# Tuning a minibinder against a Corynebacterium MarR regulator

The target was a MarR family transcriptional regulator from Corynebacterium, possibly a single domain of it. All structures and binding effects described here were computed, and none was measured.

Target sequence: MVERPPLNEAHLQDLARSLYGTVASLRRLAERPNSDMDLTQSEVEILYYVKRFPGCSISEIARVRQLRTPNVSSTVRLLTKQGFIRRADSTTDRRCQQLFLTDEGLECISRIFDQWAEIVGAIVERMRPEDVQALRGYAETFEYLQTAAHDLASEINS

Starting design: SIDVSGFSREDYERLLAIVDEILEEERRRRGGSRGIPSLLMRSIKFVRWLVKRIIKEGATERQERVLSRALERLARQLAEQ

Computed backbone of the complex, before any changes:
């Protein structure tokens, strides 16, 4: 068994509740309409996945994210037509082709991150300074949490 | 090919005005924009966003190349209507 510091049941329940509420609140803010960009949440998620995992495939995205393969394929097609994603011609099965962001796709991601940073900045302004300072100490923890969640999803979504 | 290297701020402001006219015309052609935007509408809005950002903050060489390619794509899409 991998050794870890014990969290008692109450602490784990509190953490789970807090994470769920945080994710739900942030997702709703991220999903609000933007008059200067008409990307759906699915388009944003797929762009981000390809940025994080260059060379990934439609099949991999669909499996790991538990999305329907035809919907992922349609979204990738739209992003390709917009010039944000390119496919490597390594196979005739489009679901297995390697996906990469173009320079246009990188600018699109920069646009998305700028918008999210404005939202996060507004949230931080509403927080106590000591809690904001504590977020600095959590930055690496959130990265570890995101990686562990991705690894779990990759293992259980076969 | 559309080359934006050497554009002044005033050149970008003229470009934004043209893009705004294209956006308004496409909105009228569609009879309101309540559904998922067309590929053309998305291209117009991407160009508009990038031009507005360049006016505000200045252009990098990458942004100039991205804008040039985005404008070429938009021009082709307009011709295909």
């Amino acid at each position: 068994m991998v050794e870890r510091p014990p969290l008692n049941e109450a602490h784990l329940q509190d953490l789970a509740r807090s994470l769920y509420g945080t994710v739900a609140s942030l997702r709703r803010l991220a999903e609000r309409p933007n008059s200067d960009m008409d990307l759906t949440q699915s388009e944003v998620e797929i762009l981000y996945y390809v940025k994080r995992f260059p060379g990934c495939s439609i099949s991999e995205i669909a499996r790991v994210r538990q999305l329907r393969t035809p919907n992922v394929s349609s979204t990738v097609r739209l992003l390709t037509k917009q010039g944000f994603i390119r496919r490597a011609d390594s196979t005739t099965d489009r679901r297995c082709q390697q996906l990469f962001l173009t320079d246009e796709g990188l600018e699109c991601i920069s646009r998305i991150f700028d918008q999210w940073a404005e939202i996060v900045g507004a949230i931080v302004e509403r927080m106590r300074p000591e809690d904001v300072q504590a977020l600095r100490g959590y930055a690496e923890t959130f990265e570890y949490l995101q990686t562990a969640a991705h690894d779990l999803a990759s293992e259980i979504n076969s | 090919s559309i080359d934006v290297s050497g554009f002044s701020r005033e050149d970008y402001e003229r470009l934004l005005a043209i893009v705004d006219e294209i956006l308004e015309e496409e909105r009228r052609r569609r009879g309101g924009s309540r559904g998922i935007p067309s590929l053309l509408m998305r291209s117009i809005k991407f160009v508009r966003w990038l031009v507005k950002r360049i006016i505000k903050e200045g252009a990098t060489e990458r942004q100039e190349r991205v804008l040039s390619r985005a404008l070429e794509r938009l021009a082709r899409q307009l011709a295909e209507q």

The 81-residue binder rested on the target through its second and third helices. Binder F46 lay against target F84 and C108, and binder W49 against target E107 and R111. Around these rings, arginines and a lysine paired with the target's acidic D36, D38, E43, D103, E104, E107 and D114. Each trial was compared with the reference, the best design up to that point.

Trial 1. E64Q/E72D changed two helix 3 glutamates that had no lasting contact with the target. The variant was predicted to bind far less strongly. It could not be placed reliably, and the original contacts offered no explanation.

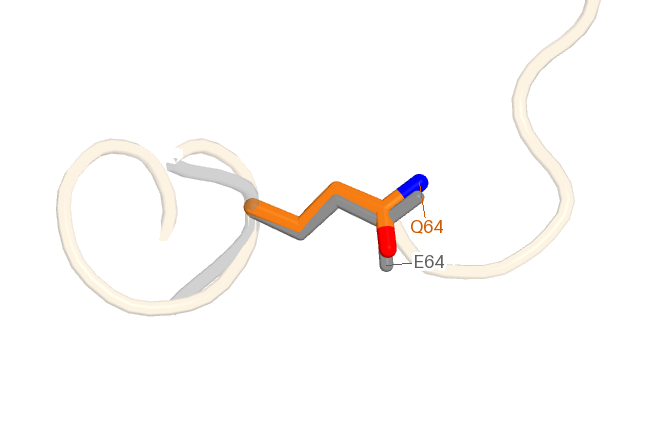
E64Q overlaid on the reference pose, with the old side chain gray and the new one orange; target residues, otherwise blue, are too distant to appear. Throughout, dashed lines are the polar contacts of just the one model drawn; the text goes by what most predictions agree on, which may be fewer bonds.

Trial 2. P37Y/R42N replaced a loop proline touching target D38 and a helix 2 arginine that engaged the target's D38 backbone, E43 and Q82. With this pair, the binder was expected to bind far less tightly. No dependable pose emerged. Short, neutral asparagine cannot reproduce the salt bridge to E43, though the bulky tyrosine may also have interfered.

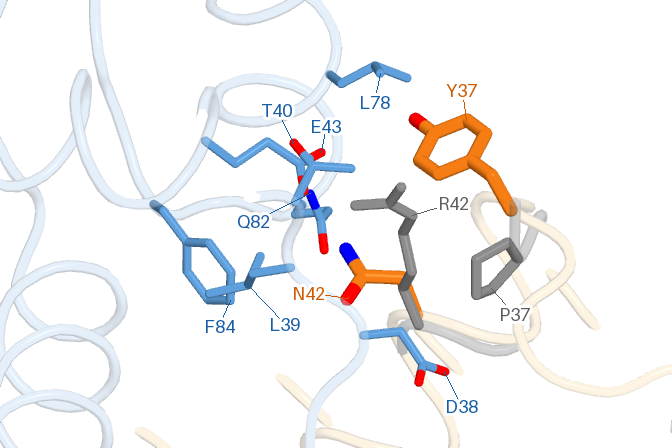
P37Y/R42N overlaid on the reference pose near target D38, E43 and Q82.

Trial 3. V66R/R69A altered helix 3, where the valine nestled against target D103, E104 and E107 and the arginine paired with the first two. Introducing it gave a large decline in predicted binding. The binder's placement became uncertain, perhaps because arginine crowded the valine's space while alanine gave up salt bridges.

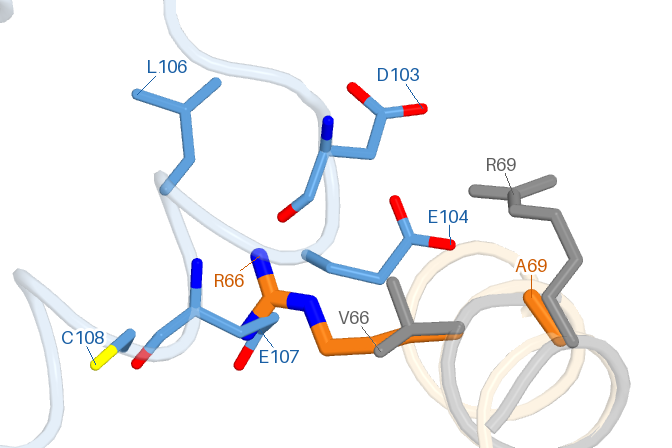
V66R/R69A overlaid on the reference pose near target D103, E104 and E107.

Trial 4. I36P/R53K changed a loop isoleucine with no regular target partner and a helix 2 arginine bonded to target S110 and D114. The variant was predicted to bind more strongly, and it became the reference. K53 kept the salt bridge to D114 without the hydrogen bond to S110, while P36 formed no stable contact. Proline may have stiffened the loop helpfully, but neither mutation was tested alone.

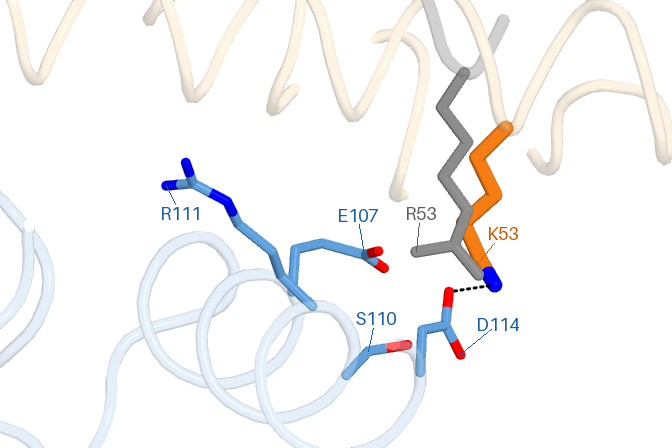
R53K beside target S110, R111 and D114.

Trial 5. R48P/R62M replaced a helix 2 arginine paired with target D36 and a helix 3 arginine that paired with target E107 and touched D103 and L106. With these mutations, the binder was expected to bind much less tightly. Its position was unresolved. Both salt bridges lost their positive partner, and proline may have distorted helix 2.

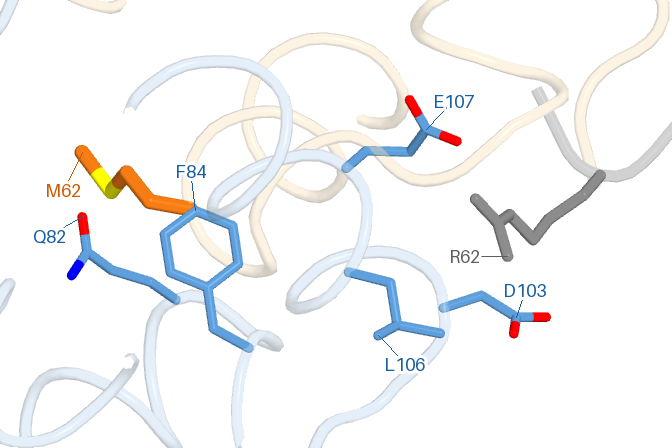
R62M overlaid on the reference pose near target D103, L106 and E107.

Trial 6. R62Y/R69W put aromatic rings in place of helix 3 arginines paired with target E107 and E104, respectively. Introducing them brought a steep decline in modelled binding. No convincing complex formed, suggesting that bulk could not substitute for positive charge along this acidic helix.

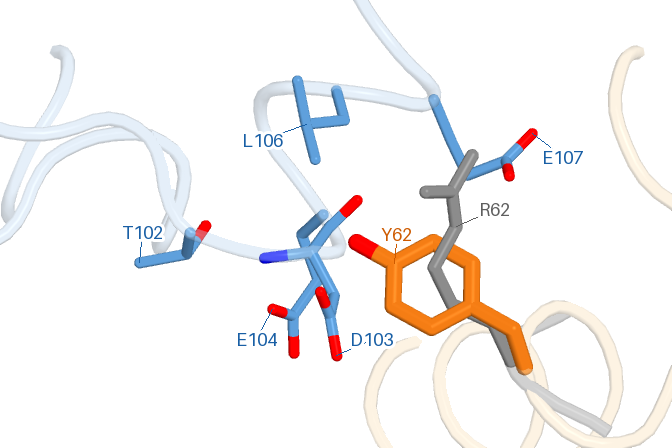
R62Y overlaid on the reference pose near target D103, E104 and E107.

Trial 7. I22L/L40A changed residues in helices 1 and 2, neither in sustained contact with the target. The variant was computed to bind more strongly, and both mutations joined I36P/R53K in the reference. The new side chains made no lasting target contact either, so the contacts did not explain the gain. An adjustment in the binder's own packing was one possibility.

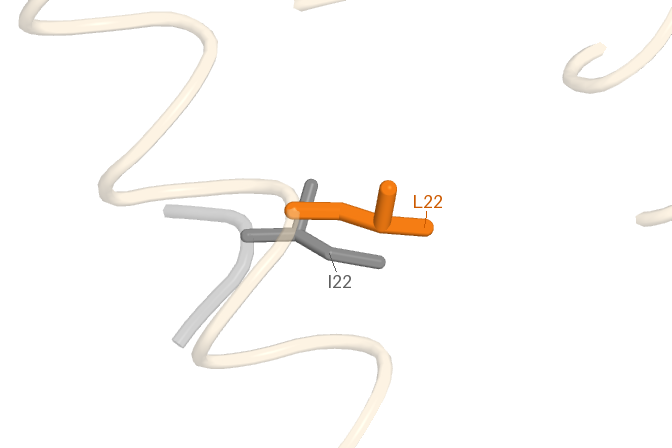
I22L, with no target residue close enough to draw.

Trial 8. R42A/W49F shortened two helix 2 residues: the arginine that reached target D38, E43 and Q82, and the tryptophan lying across target E107, S110 and R111. With both changed, the binder was expected to bind far less tightly. It found no reliable seat. Alanine cannot make the arginine's polar bonds, and the smaller ring may have covered the target helix less well.

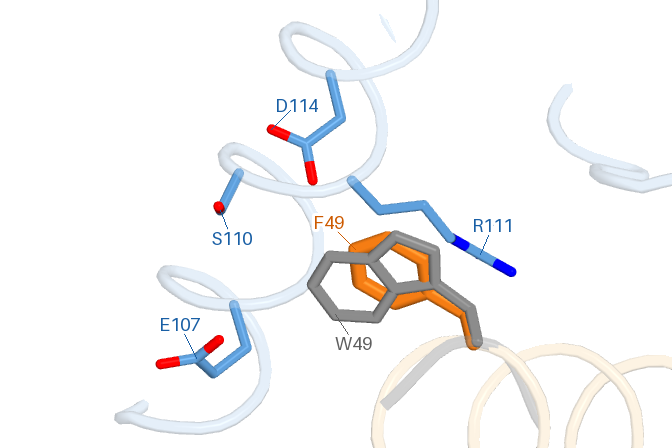
W49F overlaid on the reference pose near target E107, S110 and R111.

Trial 9. R65I/R73M exchanged two helix 3 arginines, the first paired with target D103 and the second resting on target Q82. Introducing the pair produced a large decline in predicted binding. The docking was uncertain, plausibly because less positive charge faced an acidic surface.

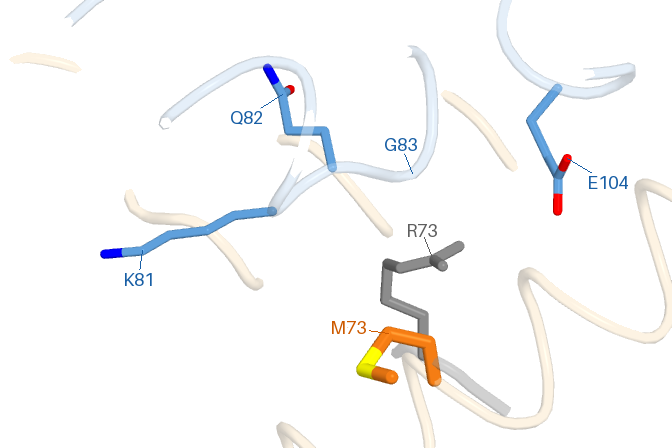
R73M overlaid on the reference pose near target K81, Q82 and E104.

Trial 10. P36I/R76E restored the original loop isoleucine and reversed a charge on helix 3, at positions without persistent target contacts. The variant was predicted to bind much less strongly. Neither new residue engaged the target. A looser loop would fit trial 4, but longer-range repulsion from the glutamate could also have contributed.

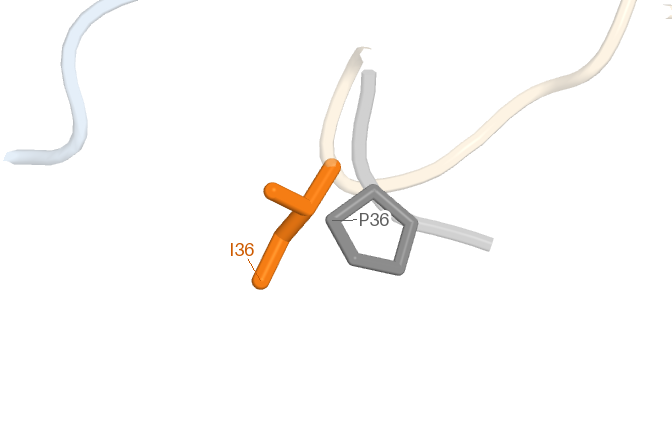
P36I, with no target residue close enough to draw.

Trial 11. L39F/R62E changed a helix 2 leucine touching target K81 and the arginine that lay against target D103 and paired with E107. With these mutations, the binder was expected to bind far less tightly. Binder F39 touched target L78, K81 and Q82, adding a backbone hydrogen bond to Q82, but E62 had no steady partner. Binder F46 reached target E104 and binder K53 bonded to target S110, while K53 and R65 lost their salt bridges to target D114 and D103. The added contacts apparently did not compensate for the lost charge pairing.

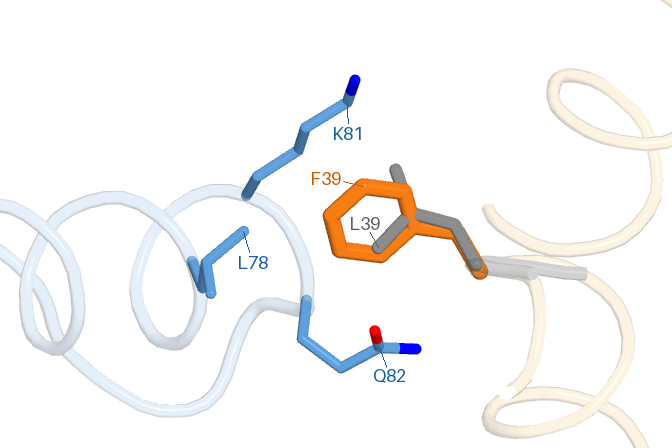
L39F beside target L78, K81 and Q82.

Trial 12. F46Y/V66E altered the helix 2 ring lying on target F84, E107 and C108, and the valine beside target D103, E104 and E107. Introducing both gave a sharp decline in computed binding. No trustworthy pose resulted. Glutamate was likely repelled by its acidic neighbours, and the tyrosine hydroxyl may have been hard to bury.

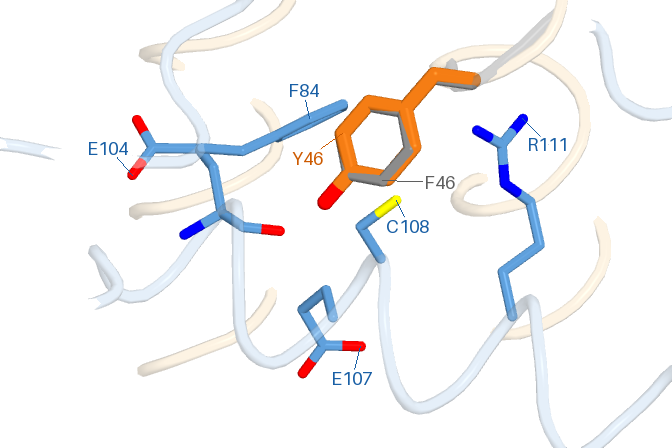
F46Y overlaid on the reference pose near target F84, E107 and C108.

Trial 13. R42H/F46R replaced the arginine paired with target E43 and the ring against target F84 and C108. The variant was predicted to bind far less strongly. Its contacts could not be assigned with confidence. Histidine is shorter than arginine and mostly neutral, while a charge at position 46 probably suited the nonpolar patch poorly.

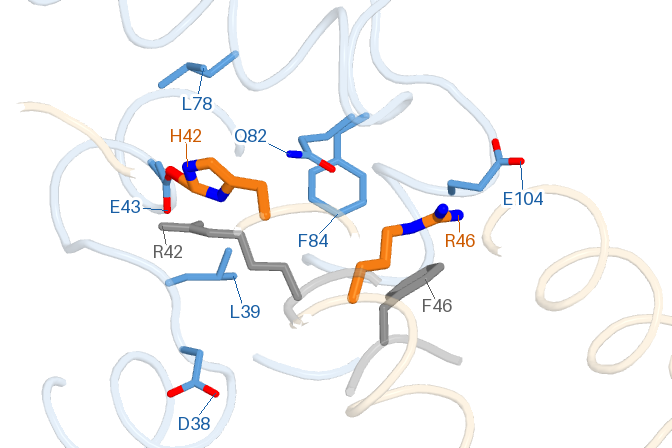
R42H/F46R with target D38, E43, Q82 and F84.

Trial 14. L39F/R42H changed the leucine next to target K81 and the arginine spanning target D38, E43 and Q82. With this combination, the binder was expected to bind much less tightly. It had no well-defined placement. Every variant lacking R42 shared that fate, pointing to a need for its reach and charge, although it was never changed alone.

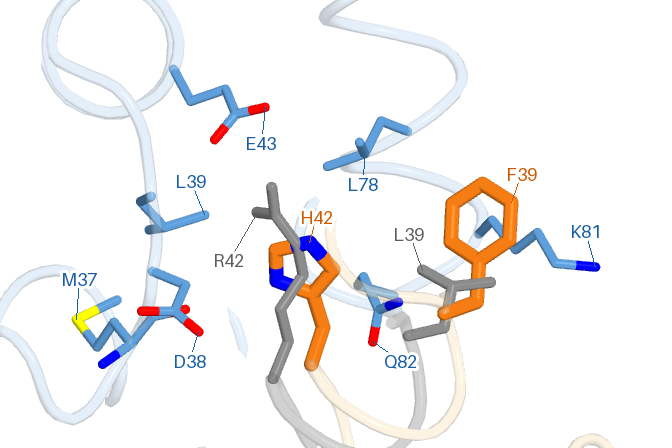
L39F/R42H with target D38, E43, K81 and Q82.

Trial 15. R69M/R73A replaced the helix 3 arginines that paired with target E104 and leaned on target Q82. Introducing these neutral residues led to a large decline in predicted binding. The complex was poorly defined, again suggesting that this face of helix 3 depended on positive charge.

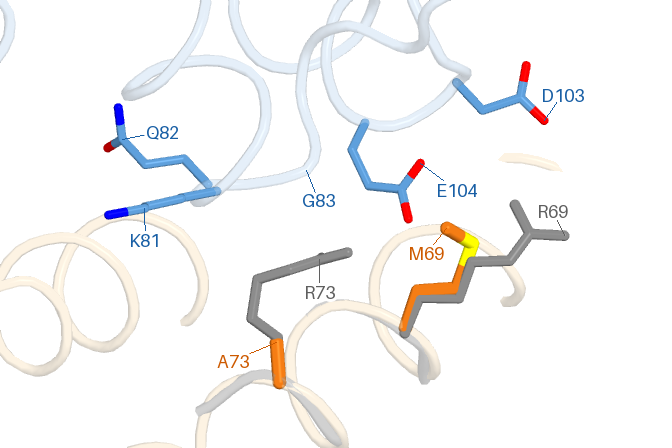
R69M/R73A overlaid on the reference pose near target Q82, D103 and E104.

Trial 16. L39F/F46I enlarged the residue beside target K81 and put a branched side chain where the ring met target F84, E107 and C108. The variant was computed to bind far less strongly. No clear binding mode appeared. Position 46 may need a flat ring as well as hydrophobicity, though L39F, present only in much poorer variants, could share the blame.

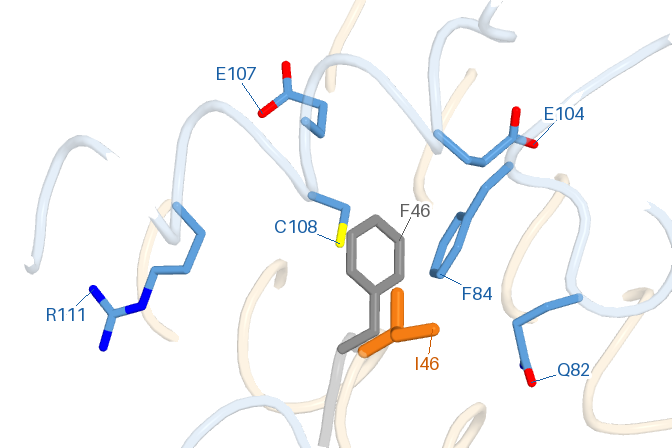
F46I with target F84, E107 and C108.

Trial 17. R62S/Q63S shortened two helix 3 neighbours that both met target E107, the arginine also touching target D103. With two serines, the binder was expected to bind less tightly. Neither held on to the target, and binder K53 lost its salt bridge to target D114. Binder R42 gained a hydrogen bond to target Q82, and binder F46 and L50 settled against target E104 and E107, respectively, but these gains seemingly fell short of replacing the salt bridges.

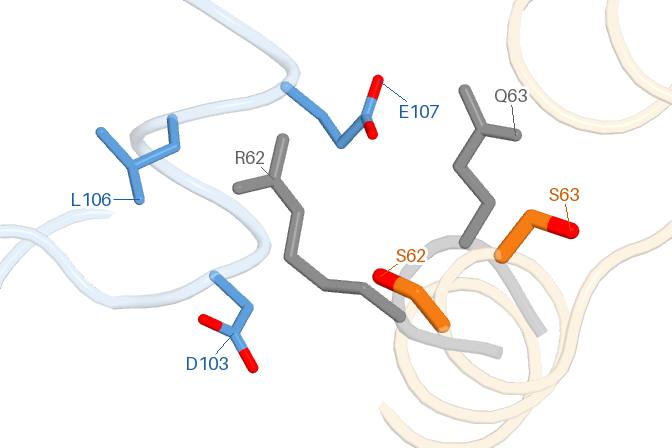
R62S/Q63S beside target D103, L106 and E107.

Trial 18. P37E/Q63R changed the proline against target D38 and the glutamine against target E107. Introducing the pair gave a decline in modelled binding. Binder E37 sat near the like-charged D38, and R63 only grazed E107. Binder R73 gained a hydrogen bond to the target's Q82 backbone, but K45 lost its salt bridge to target D38 and R62 its contact with target D103. Repulsion at D38 was a likely contributor.

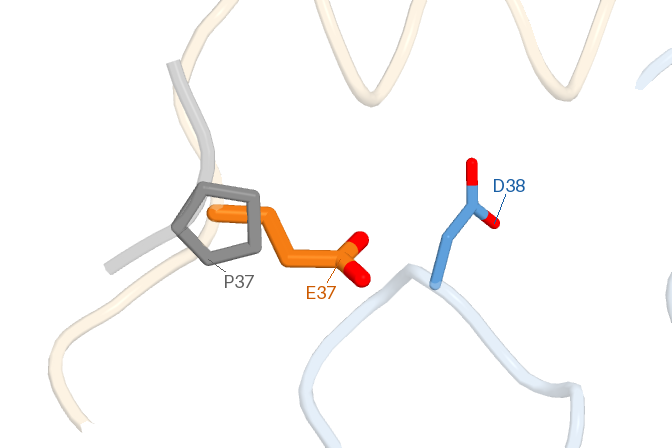
P37E beside target D38.

Trial 19. M41Y/K45Q replaced a helix 2 methionine that skimmed target D38 and a lysine that paired with D38 and bonded to the target's S35 backbone. The variant was predicted to bind less strongly. Y41 remained marginal, Q45 kept only the S35 hydrogen bond, and binder P37 slipped off D38. This suggested that the lysine's charge mattered beyond its hydrogen bonding.

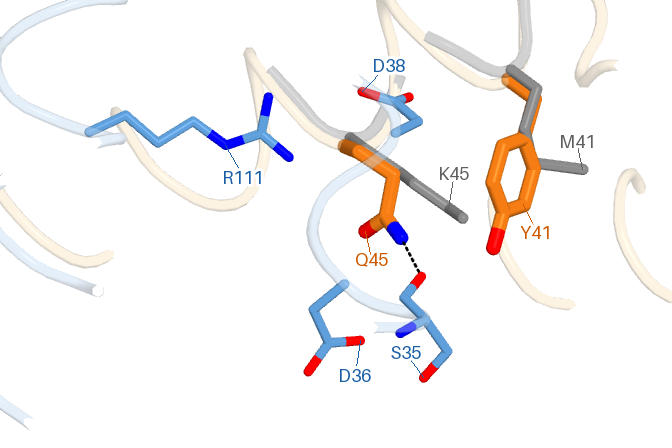
M41Y/K45Q beside target S35, D36 and D38.

The best design overall came from trial 7 and carried I22L/I36P/L40A/R53K. It was predicted to bind far better than the starting design, with a confidently modelled interface.

Final design: SIDVSGFSREDYERLLAIVDELLEEERRRRGGSRGPPSLAMRSIKFVRWLVKKIIKEGATERQERVLSRALERLARQLAEQ

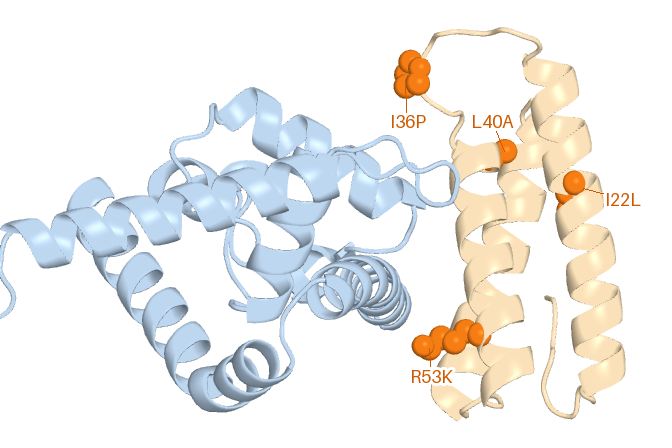
The final complex, with the target pale blue, the binder pale orange and side chains that differ from the start as orange spheres.

For this target, the predictions favored a nonpolar centre surrounded by long, positively charged side chains. The centre used a phenyl ring at binder position 46 against target F84 and C108, a broad tryptophan at 49 across target E107, S110 and R111, and a compact valine at 66. Around it, binder R42, K45, K53, R62, R65 and R69 paired with target E43, D38, D114, E107, D103 and E104, respectively, while binder P37, L39, Q63 and R73 completed the rim. Because mutations came in pairs, these individual roles remained inferences.

The predictions disfavored stripping those positive charges, placing acids near target D38 or the D103 to E107 stretch, reshaping the central rings, and putting proline within helix 2. They favored variants that preserved the charge pairs and changed mainly residues outside the contact surface, though even those positions could be sensitive.